Engineer: A lone tryptophan sits in a loop of our target, a DUF4377 domain-containing protein from Bacteroides. The design facing it is a helical minibinder of 93 residues.

The target sequence: MKTKNLFGILMLFLFTFASISCDKDDMTDKVETIKMYVSAETDTYIPWGSDTPVECMLIKEEGNSSYSKLPLNGIEGFVYKKGFEYTLKVEKTTLANPPADDSDVRYKLIEIITEQEK

The starting binder: NIYIILKKIYYIIYIKLERLDKMKDKKFREEVRRNLYELKRNVPKGKRKRVQHAFFEIEGILDHIEEYEYEELYEAAETALELLEKMARIALQ

A model of the two together, with the target as the first chain:
Amino acid sequence: MKTKNLFGILMLFLFTFASISCDKDDMTDKVETIKMYVSAETDTYIPWGSDTPVECMLIKEEGNSSYSKLPLNGIEGFVYKKGFEYTLKVEKTTLANPPADDSDVRYKLIEIITEQEK
Amino acid sequence: NIYIILKKIYYIIYIKLERLDKMKDKKFREEVRRNLYELKRNVPKGKRKRVQHAFFEIEGILDHIEEYEYEELYEAAETALELLEKMARIALQ
């Protein structure tokens, strides 16, 4: 088991290296319209170079079963109100060649589908 | 070394694919969280924004894993492994 697990890790990381060298099909940005659930409850994260927690949203994209954290300003055009739960229609852009010090995912509000105080 | 930390987290999660019931254990969660914190401190300044979305997704999974059904745990683990692979690719650039 220990030797098998080590080979498994090596094989998986070798696949990662091979993927780095190849895929030209990702040369264009992906833009998609999705629905997004935003929780009435917030969470926190610690920004780079800080030891002070900062409040953030908890979101689920349509098709995902897992929460993700998102800064309160992480959806362009949307003003989050704590204590309200939302279903949003958002434009999600996944950049093929993001700037070196920028995120590869951006969200822009299209429409607030529902807004409900909890 | 960022690659050593990435390999360690990857291994910890990977072996739990055979024991999904143990993914909610406090010891597992604390071990993953500790290593994610160390990883975050070792990301080069020029790469931080590039990996930020992946950290948000992994932290969201980890901090809310107690709320997931059994079927969701497998998907969550696969997502976390894919995000670690993405961070490894970014770190190699």

How do they meet?

Analyst: Every structure and outcome here is computed, and none of these binders has been made or measured. Helix 4 supplies most of the interface. Its Arg48, Val51, Gln52 and Phe55 surround the target's Trp48, joined by binder Lys40 and Val43. Further along, binder Phe56 rests against target Tyr45, Lys69 and Pro71. Helix 1 lies against the target's hydrophobic N-terminal stretch.

Engineer: What happens with phenylalanine 55 to proline in helix 4, plus glutamate 85 to arginine in helix 5?

Analyst: The mutant is predicted to bind much more weakly. Binder Phe55 originally touches target Trp48, while binder Glu85 has no lasting partner, and the mutant cannot be placed reliably. Proline lacks the amide hydrogen a helix needs, so it may distort helix 4, though the two mutations are not separated.

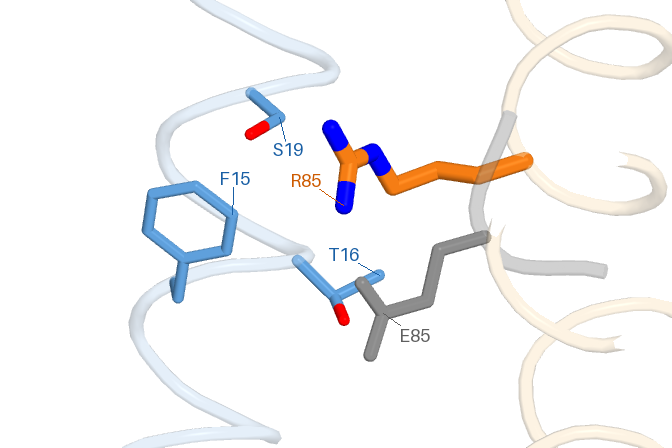
Glutamate 85 to arginine, with the old side chain gray, the new one orange, and target Phe15, Thr16 and Ser19 blue. These views use one predicted model apiece and draw its polar contacts as dashes; only those that persist from model to model count as bonds in the text.

Engineer: And leucine 6 to lysine, in helix 1?

Analyst: The modelled interface deteriorates. The leucine grazes target Phe13, whereas the lysine finds no partner. The binder shifts, and its His64 loses a hydrogen bond to target Asp43. A charge may be poorly suited to this hydrophobic spot.

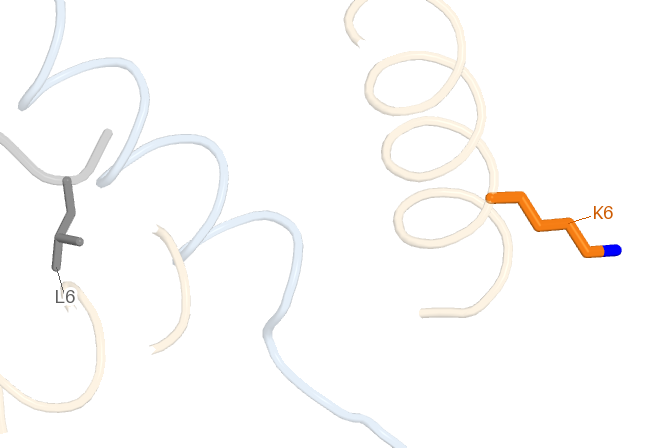
Leucine 6 to lysine, with the old binder overlaid on the new pose.

Engineer: What about valine 51 to threonine, glutamate 57 to glutamine, tyrosine 68 to glutamate and lysine 86 to arginine?

Analyst: Together they make the modelled interface deteriorate sharply. Binder loop residue 68 trades contacts with target Ser66 and Tyr67 for a hydrogen bond to target Ser65, while binder Arg86 preserves the salt bridge to target Asp104. Around target Trp48, the more polar Thr51 only brushes the ring, binder Val43 lets go and binder Gln52 loses its hydrogen bond. That loosening may explain the result.

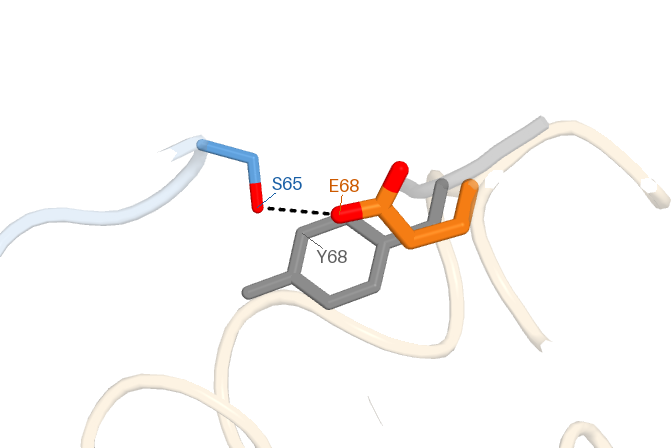
Tyrosine 68 to glutamate beside target Ser65, with the old binder overlaid on the new pose.

Engineer: Take leucine 6 to glutamine, glycine 46 to arginine, glutamate 67 to glutamine and glutamate 72 to glutamine.

Analyst: That mutant is predicted to bind far more weakly. Of the original residues, only Glu72 in helix 5 sits firmly against the target, at Ser65, and glutamine merely skims it. The pose moves, and target Trp48 loses its packing with binder Val43 and Phe55. No single mutation can be blamed.

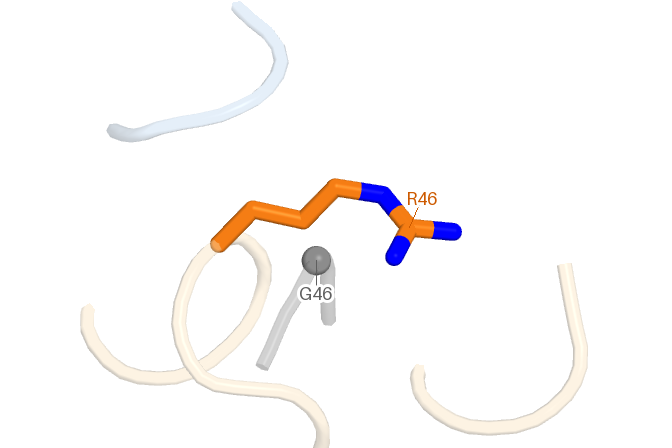
Glycine 46 to arginine, with no target residue near enough to draw.

Engineer: How does alanine 76 to arginine fare, in helix 5?

Analyst: It is predicted to bind more weakly. A faint contact with target Ser66 becomes a faint one with Ser65. New contacts form elsewhere, but binder Gln52 and Phe56 lose hydrogen bonds to target Trp48 and Lys69, respectively. The long side chain may unsettle the fit.

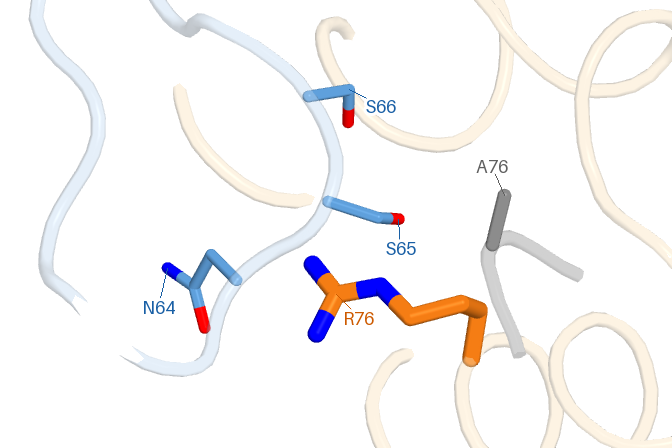
Alanine 76 to arginine near target Asn64, Ser65 and Ser66.

Engineer: Suppose the binder takes arginine 48 to tryptophan and lysine 86 to histidine.

Analyst: The modelled interface deteriorates severely, leaving no dependable pose. In the incumbent, binder Arg48 lies against target Trp48, and binder Lys86 pairs with target Asp104. Histidine is mostly neutral and tryptophan is bulky and uncharged, so either could be costly.

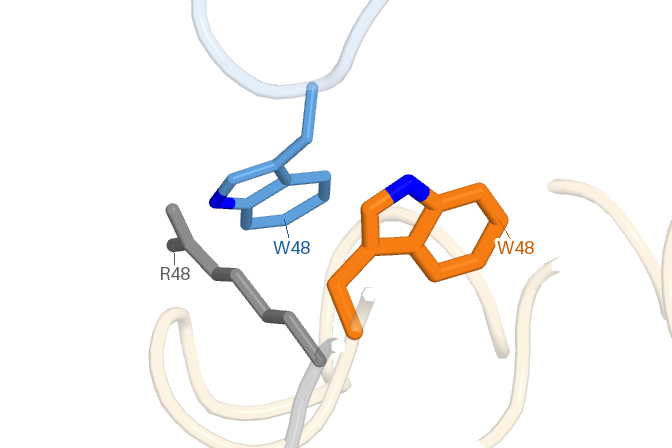
The binder's arginine 48 to tryptophan beside the target's Trp48.

Engineer: And arginine 48 to leucine alone?

Analyst: This too is predicted to bind much more weakly, with no trustworthy placement. Here position 48 is isolated, and a hydrophobic side chain is evidently insufficient. Arginine can lay its positive charge against an aromatic face, so a cation–pi interaction with target Trp48 is plausible. Neither leucine nor tryptophan could supply that charge.

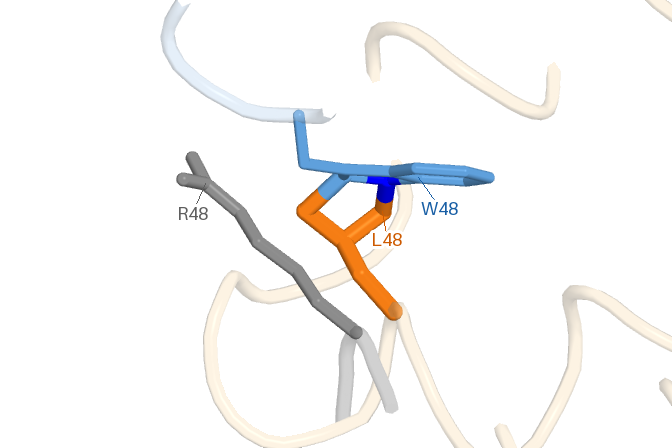
The binder's arginine 48 to leucine beside target Trp48.

Engineer: What of tyrosine 3 to isoleucine in helix 1, with aspartate 63 to lysine in helix 4?

Analyst: The modelled interface deteriorates. Position 3 has no stable contact either way. Binder Asp63 pairs with target Lys69 but sits near the like charge of target Asp43. The new lysine bridges to Asp43 instead, yet binder His64 loses its bond to that residue, and binder Phe56 and Glu59 lose contacts with target Lys69. Relieving one repulsion may create another.

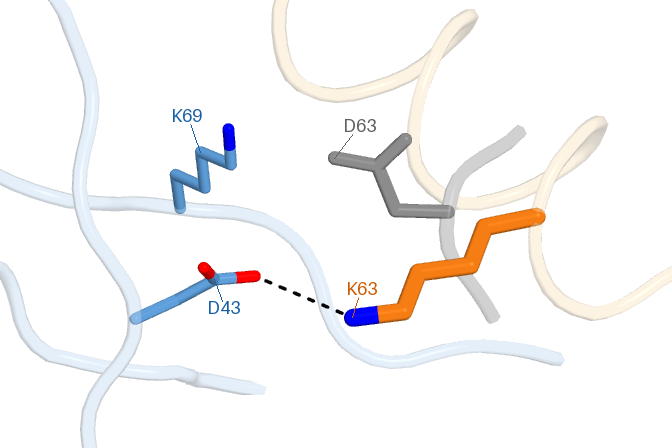
Aspartate 63 to lysine with target Asp43 and Lys69.

Engineer: How about arginine 50 to lysine, early in helix 4?

Analyst: The mutant is predicted to bind more weakly. Arginine touches target Pro98 and Ala100, but lysine reaches only Pro98, and binder Glu72 leaves target Ser65. Since the charge is unchanged, arginine's reach or flat tip may matter.

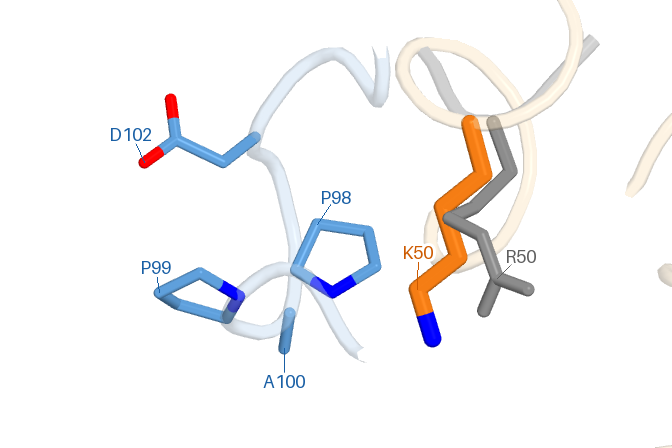
Arginine 50 to lysine near target Pro98, Pro99, Ala100 and Asp102.

Engineer: Consider lysine 7 to valine, tyrosine 14 to phenylalanine, lysine 49 to arginine and tyrosine 68 to tryptophan.

Analyst: With those, the modelled interface deteriorates greatly. Binder position 7 loses target Phe13, although Arg49 still meets target Asp101 and Asp102, and Trp68 meets target Ser65 and Ser66. Meanwhile, target Lys69 loses interactions with binder Phe56, Glu59 and Asp63, which may outweigh the new contacts.

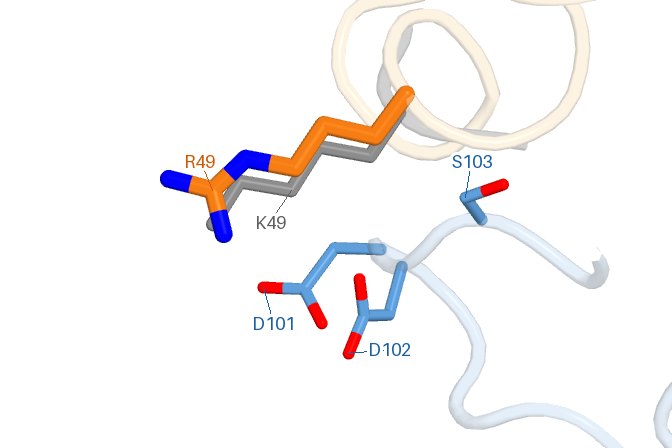
Lysine 49 to arginine beside target Asp101, Asp102 and Ser103.

Engineer: What does phenylalanine 55 to isoleucine do?

Analyst: It is predicted to bind more tightly and becomes the incumbent. Both side chains lie against target Trp48, but the pose shifts. Binder His64 and Tyr68 gain packing on target Ser66 and Ser65, while binder Gln52 and Phe56 lose hydrogen bonds. Those mixed changes leave the cause uncertain. Isoleucine may fit beside the ring more easily than phenylalanine, without disrupting the helix as proline can.

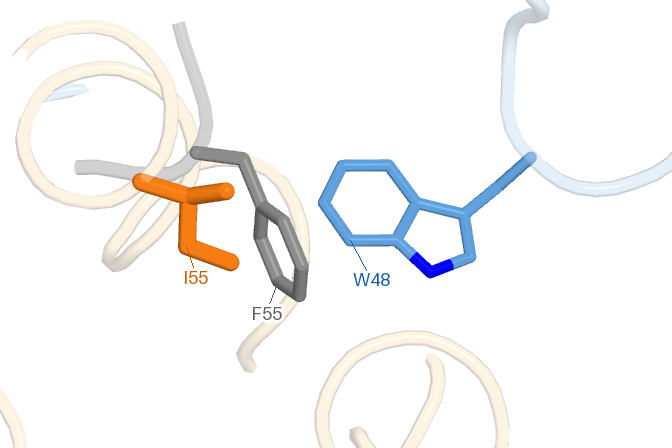
Phenylalanine 55 to isoleucine beside target Trp48.

Engineer: Keeping Ile55, what about tyrosine 14 to asparagine, lysine 49 to methionine, arginine 50 to isoleucine and glutamate 72 to lysine?

Analyst: The combination is predicted to bind far more weakly and has no reliable pose. In the incumbent, binder Tyr14 touches target Leu10, and binder Lys49 and Arg50 meet the target loop carrying Pro98, Asp101 and Asp102. Removing positive charges beside that acidic loop is a plausible cause, though not an isolated one.

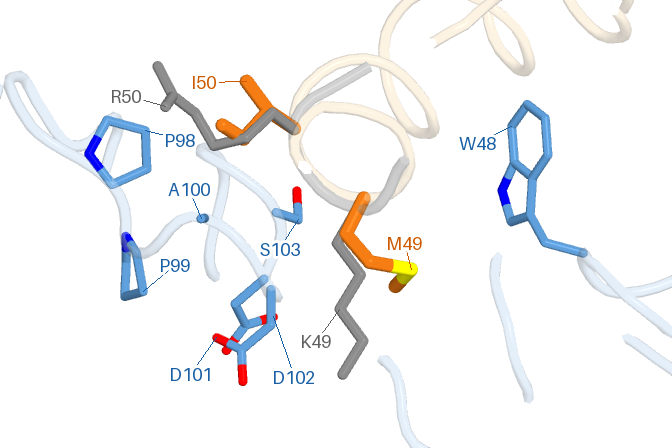
Arginine 50 to isoleucine and lysine 49 to methionine, with target Trp48 and Pro98 through Ser103.

Engineer: And methionine 23 to arginine, in helix 2?

Analyst: The modelled interface deteriorates drastically, and the binder's placement becomes uncertain. The methionine has no persistent target contact, so contacts do not explain this. Arginine might disturb the binder's own fold.

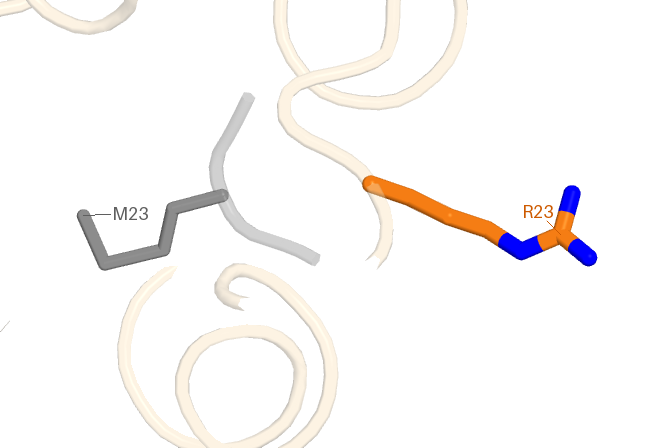
Methionine 23 to arginine, with the mutant overlaid on the incumbent's pose.

Engineer: What comes of lysine 7 to glutamine, tyrosine 14 to glutamate, lysine 49 to methionine and isoleucine 61 to alanine?

Analyst: The result is predicted to bind much more weakly, without a credible pose. Binder Lys49 again gives up its charge beside the target's aspartates. But binder Tyr14, against target Leu10, and binder Ile61, grazing target Ser66, change too, so the cause stays open.

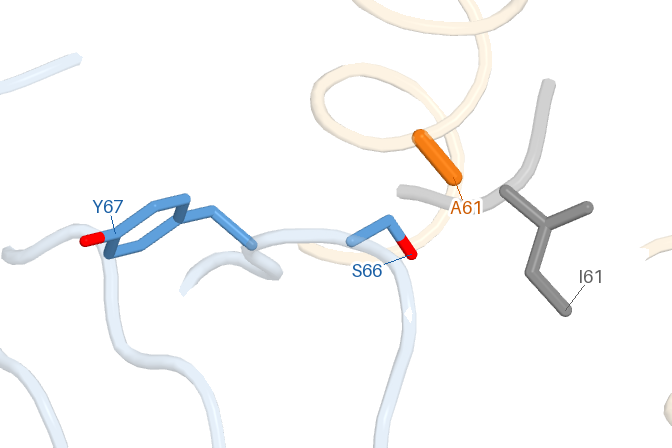
Isoleucine 61 to alanine near target Ser66 and Tyr67, with the mutant overlaid on the incumbent's pose.

Engineer: Take tyrosine 68 to leucine and glutamate 69 to serine, in the loop after helix 4.

Analyst: The modelled interface improves, and both mutations carry forward. Leu68 keeps contact with target Ser65 but loses the tyrosine's hold on target Ser66, while binder position 69 stays unengaged. Binder Tyr11 and Tyr14 gain packing on target Ile9 and Leu12. The local contacts do not explain the gain, and neither mutation earns sole credit.

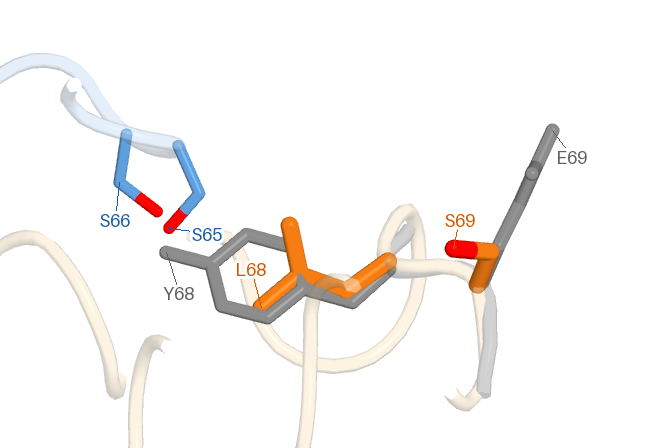
Tyrosine 68 to leucine and glutamate 69 to serine near target Ser65 and Ser66.

Engineer: How does methionine 87 to isoleucine fare, in helix 5?

Analyst: It is predicted to bind more weakly than the new incumbent. Neither side chain consistently reaches the target, so contacts offer no explanation. A beta-branched residue may suit this helical position less well.

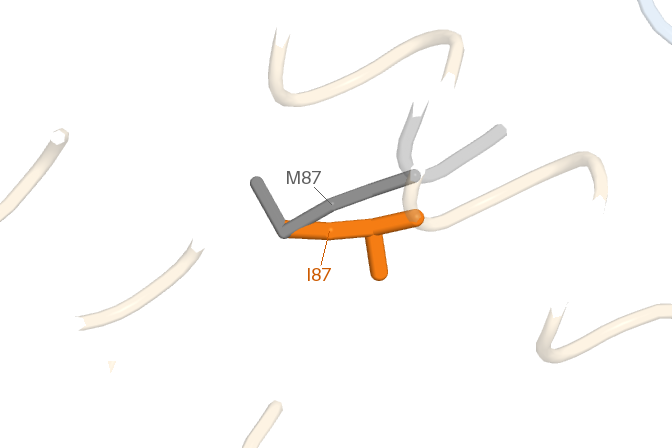
Methionine 87 to isoleucine, with no target residue near enough to draw.

Engineer: And lysine 16 to tyrosine, in helix 1?

Analyst: Predicted binding is essentially unchanged, so the incumbent stays. Neither residue has a regular target partner, and binder Tyr14 loses target Leu12 at no evident cost.

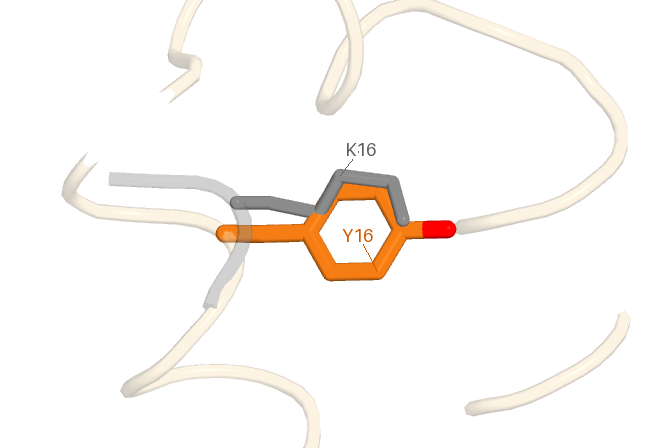
Lysine 16 to tyrosine, with no target residue drawn.

Engineer: What about tyrosine 14 to lysine, isoleucine 15 to proline, aspartate 25 to asparagine and leucine 83 to alanine?

Analyst: This mutant is predicted to bind more tightly, and all four mutations are kept. In helix 1, positions 14 and 15 give up contacts with target Leu12 and Ile9. Loop position 25 and helix 5 position 83 have no lasting partners before or after. Binder Phe56 regains its backbone bond to target Lys69 and its packing on target Pro71, and binder Glu59 returns to that lysine. Loosening helix 1 may let helix 4 settle, but the individual contributions are unknown.

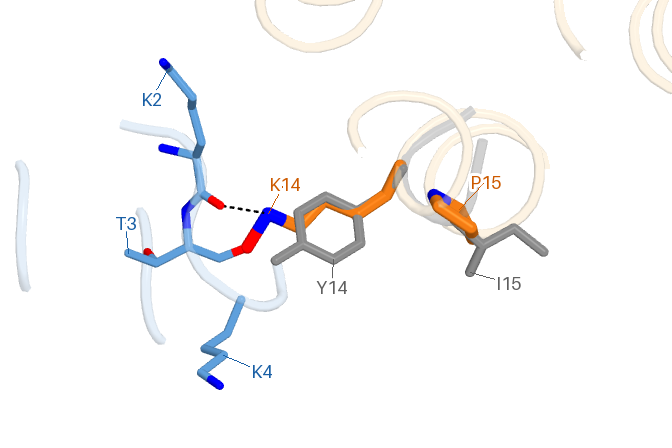
Tyrosine 14 to lysine and isoleucine 15 to proline near target Lys2, Thr3 and Lys4, with the old binder overlaid on the new pose.

Engineer: Which design comes out best overall?

Analyst: That one, which is predicted to bind far more tightly than the start. It carries Lys14, Pro15, Asn25, Ile55, Leu68, Ser69 and Ala83.

Its sequence: NIYIILKKIYYIIKPKLERLDKMKNKKFREEVRRNLYELKRNVPKGKRKRVQHAIFEIEGILDHIEELSYEELYEAAETALEALEKMARIALQ

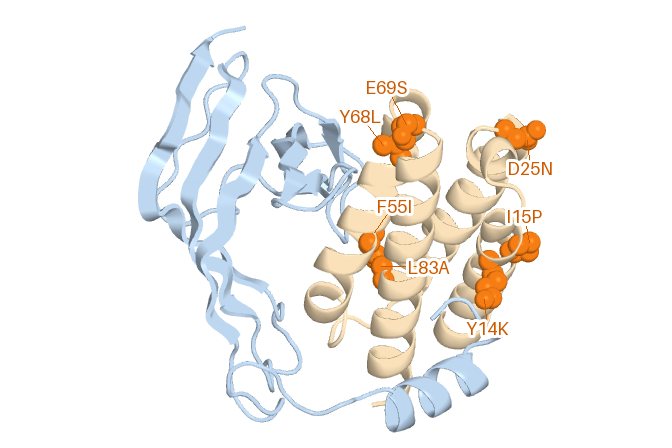
The final complex, with the target pale blue, the binder pale orange and the side chains that differ from the start as orange spheres.

Engineer: So what does this target want from a binder?

Analyst: The predictions favor enclosing target Trp48 with binder Lys40, Val43, Arg48 and Ile55, plus a hydrogen bond from Gln52. Arginine is preferred at 48, and isoleucine over phenylalanine at 55. Beside the target's acidic loop, they favor keeping binder Lys49 and Arg50.

Further along helix 4, the favored design sets aromatic Phe56 against target Tyr45, Lys69 and Pro71, pairs acidic Glu59 and Asp63 with that lysine, and bonds His64 to target Asp43. In helix 5, Glu72 and Glu75 meet target Ser65, and Lys86 pairs with target Asp104. Helix 1's contacts appear dispensable.

The predictions argue against replacing binder Arg48 or Arg50, adding positive charge at 6, 23 or 76, and assuming that a methionine away from the interface is free to change. Less certainly, since these mutations come in combinations, they disfavor proline within helix 4 and reversing the charge at 63.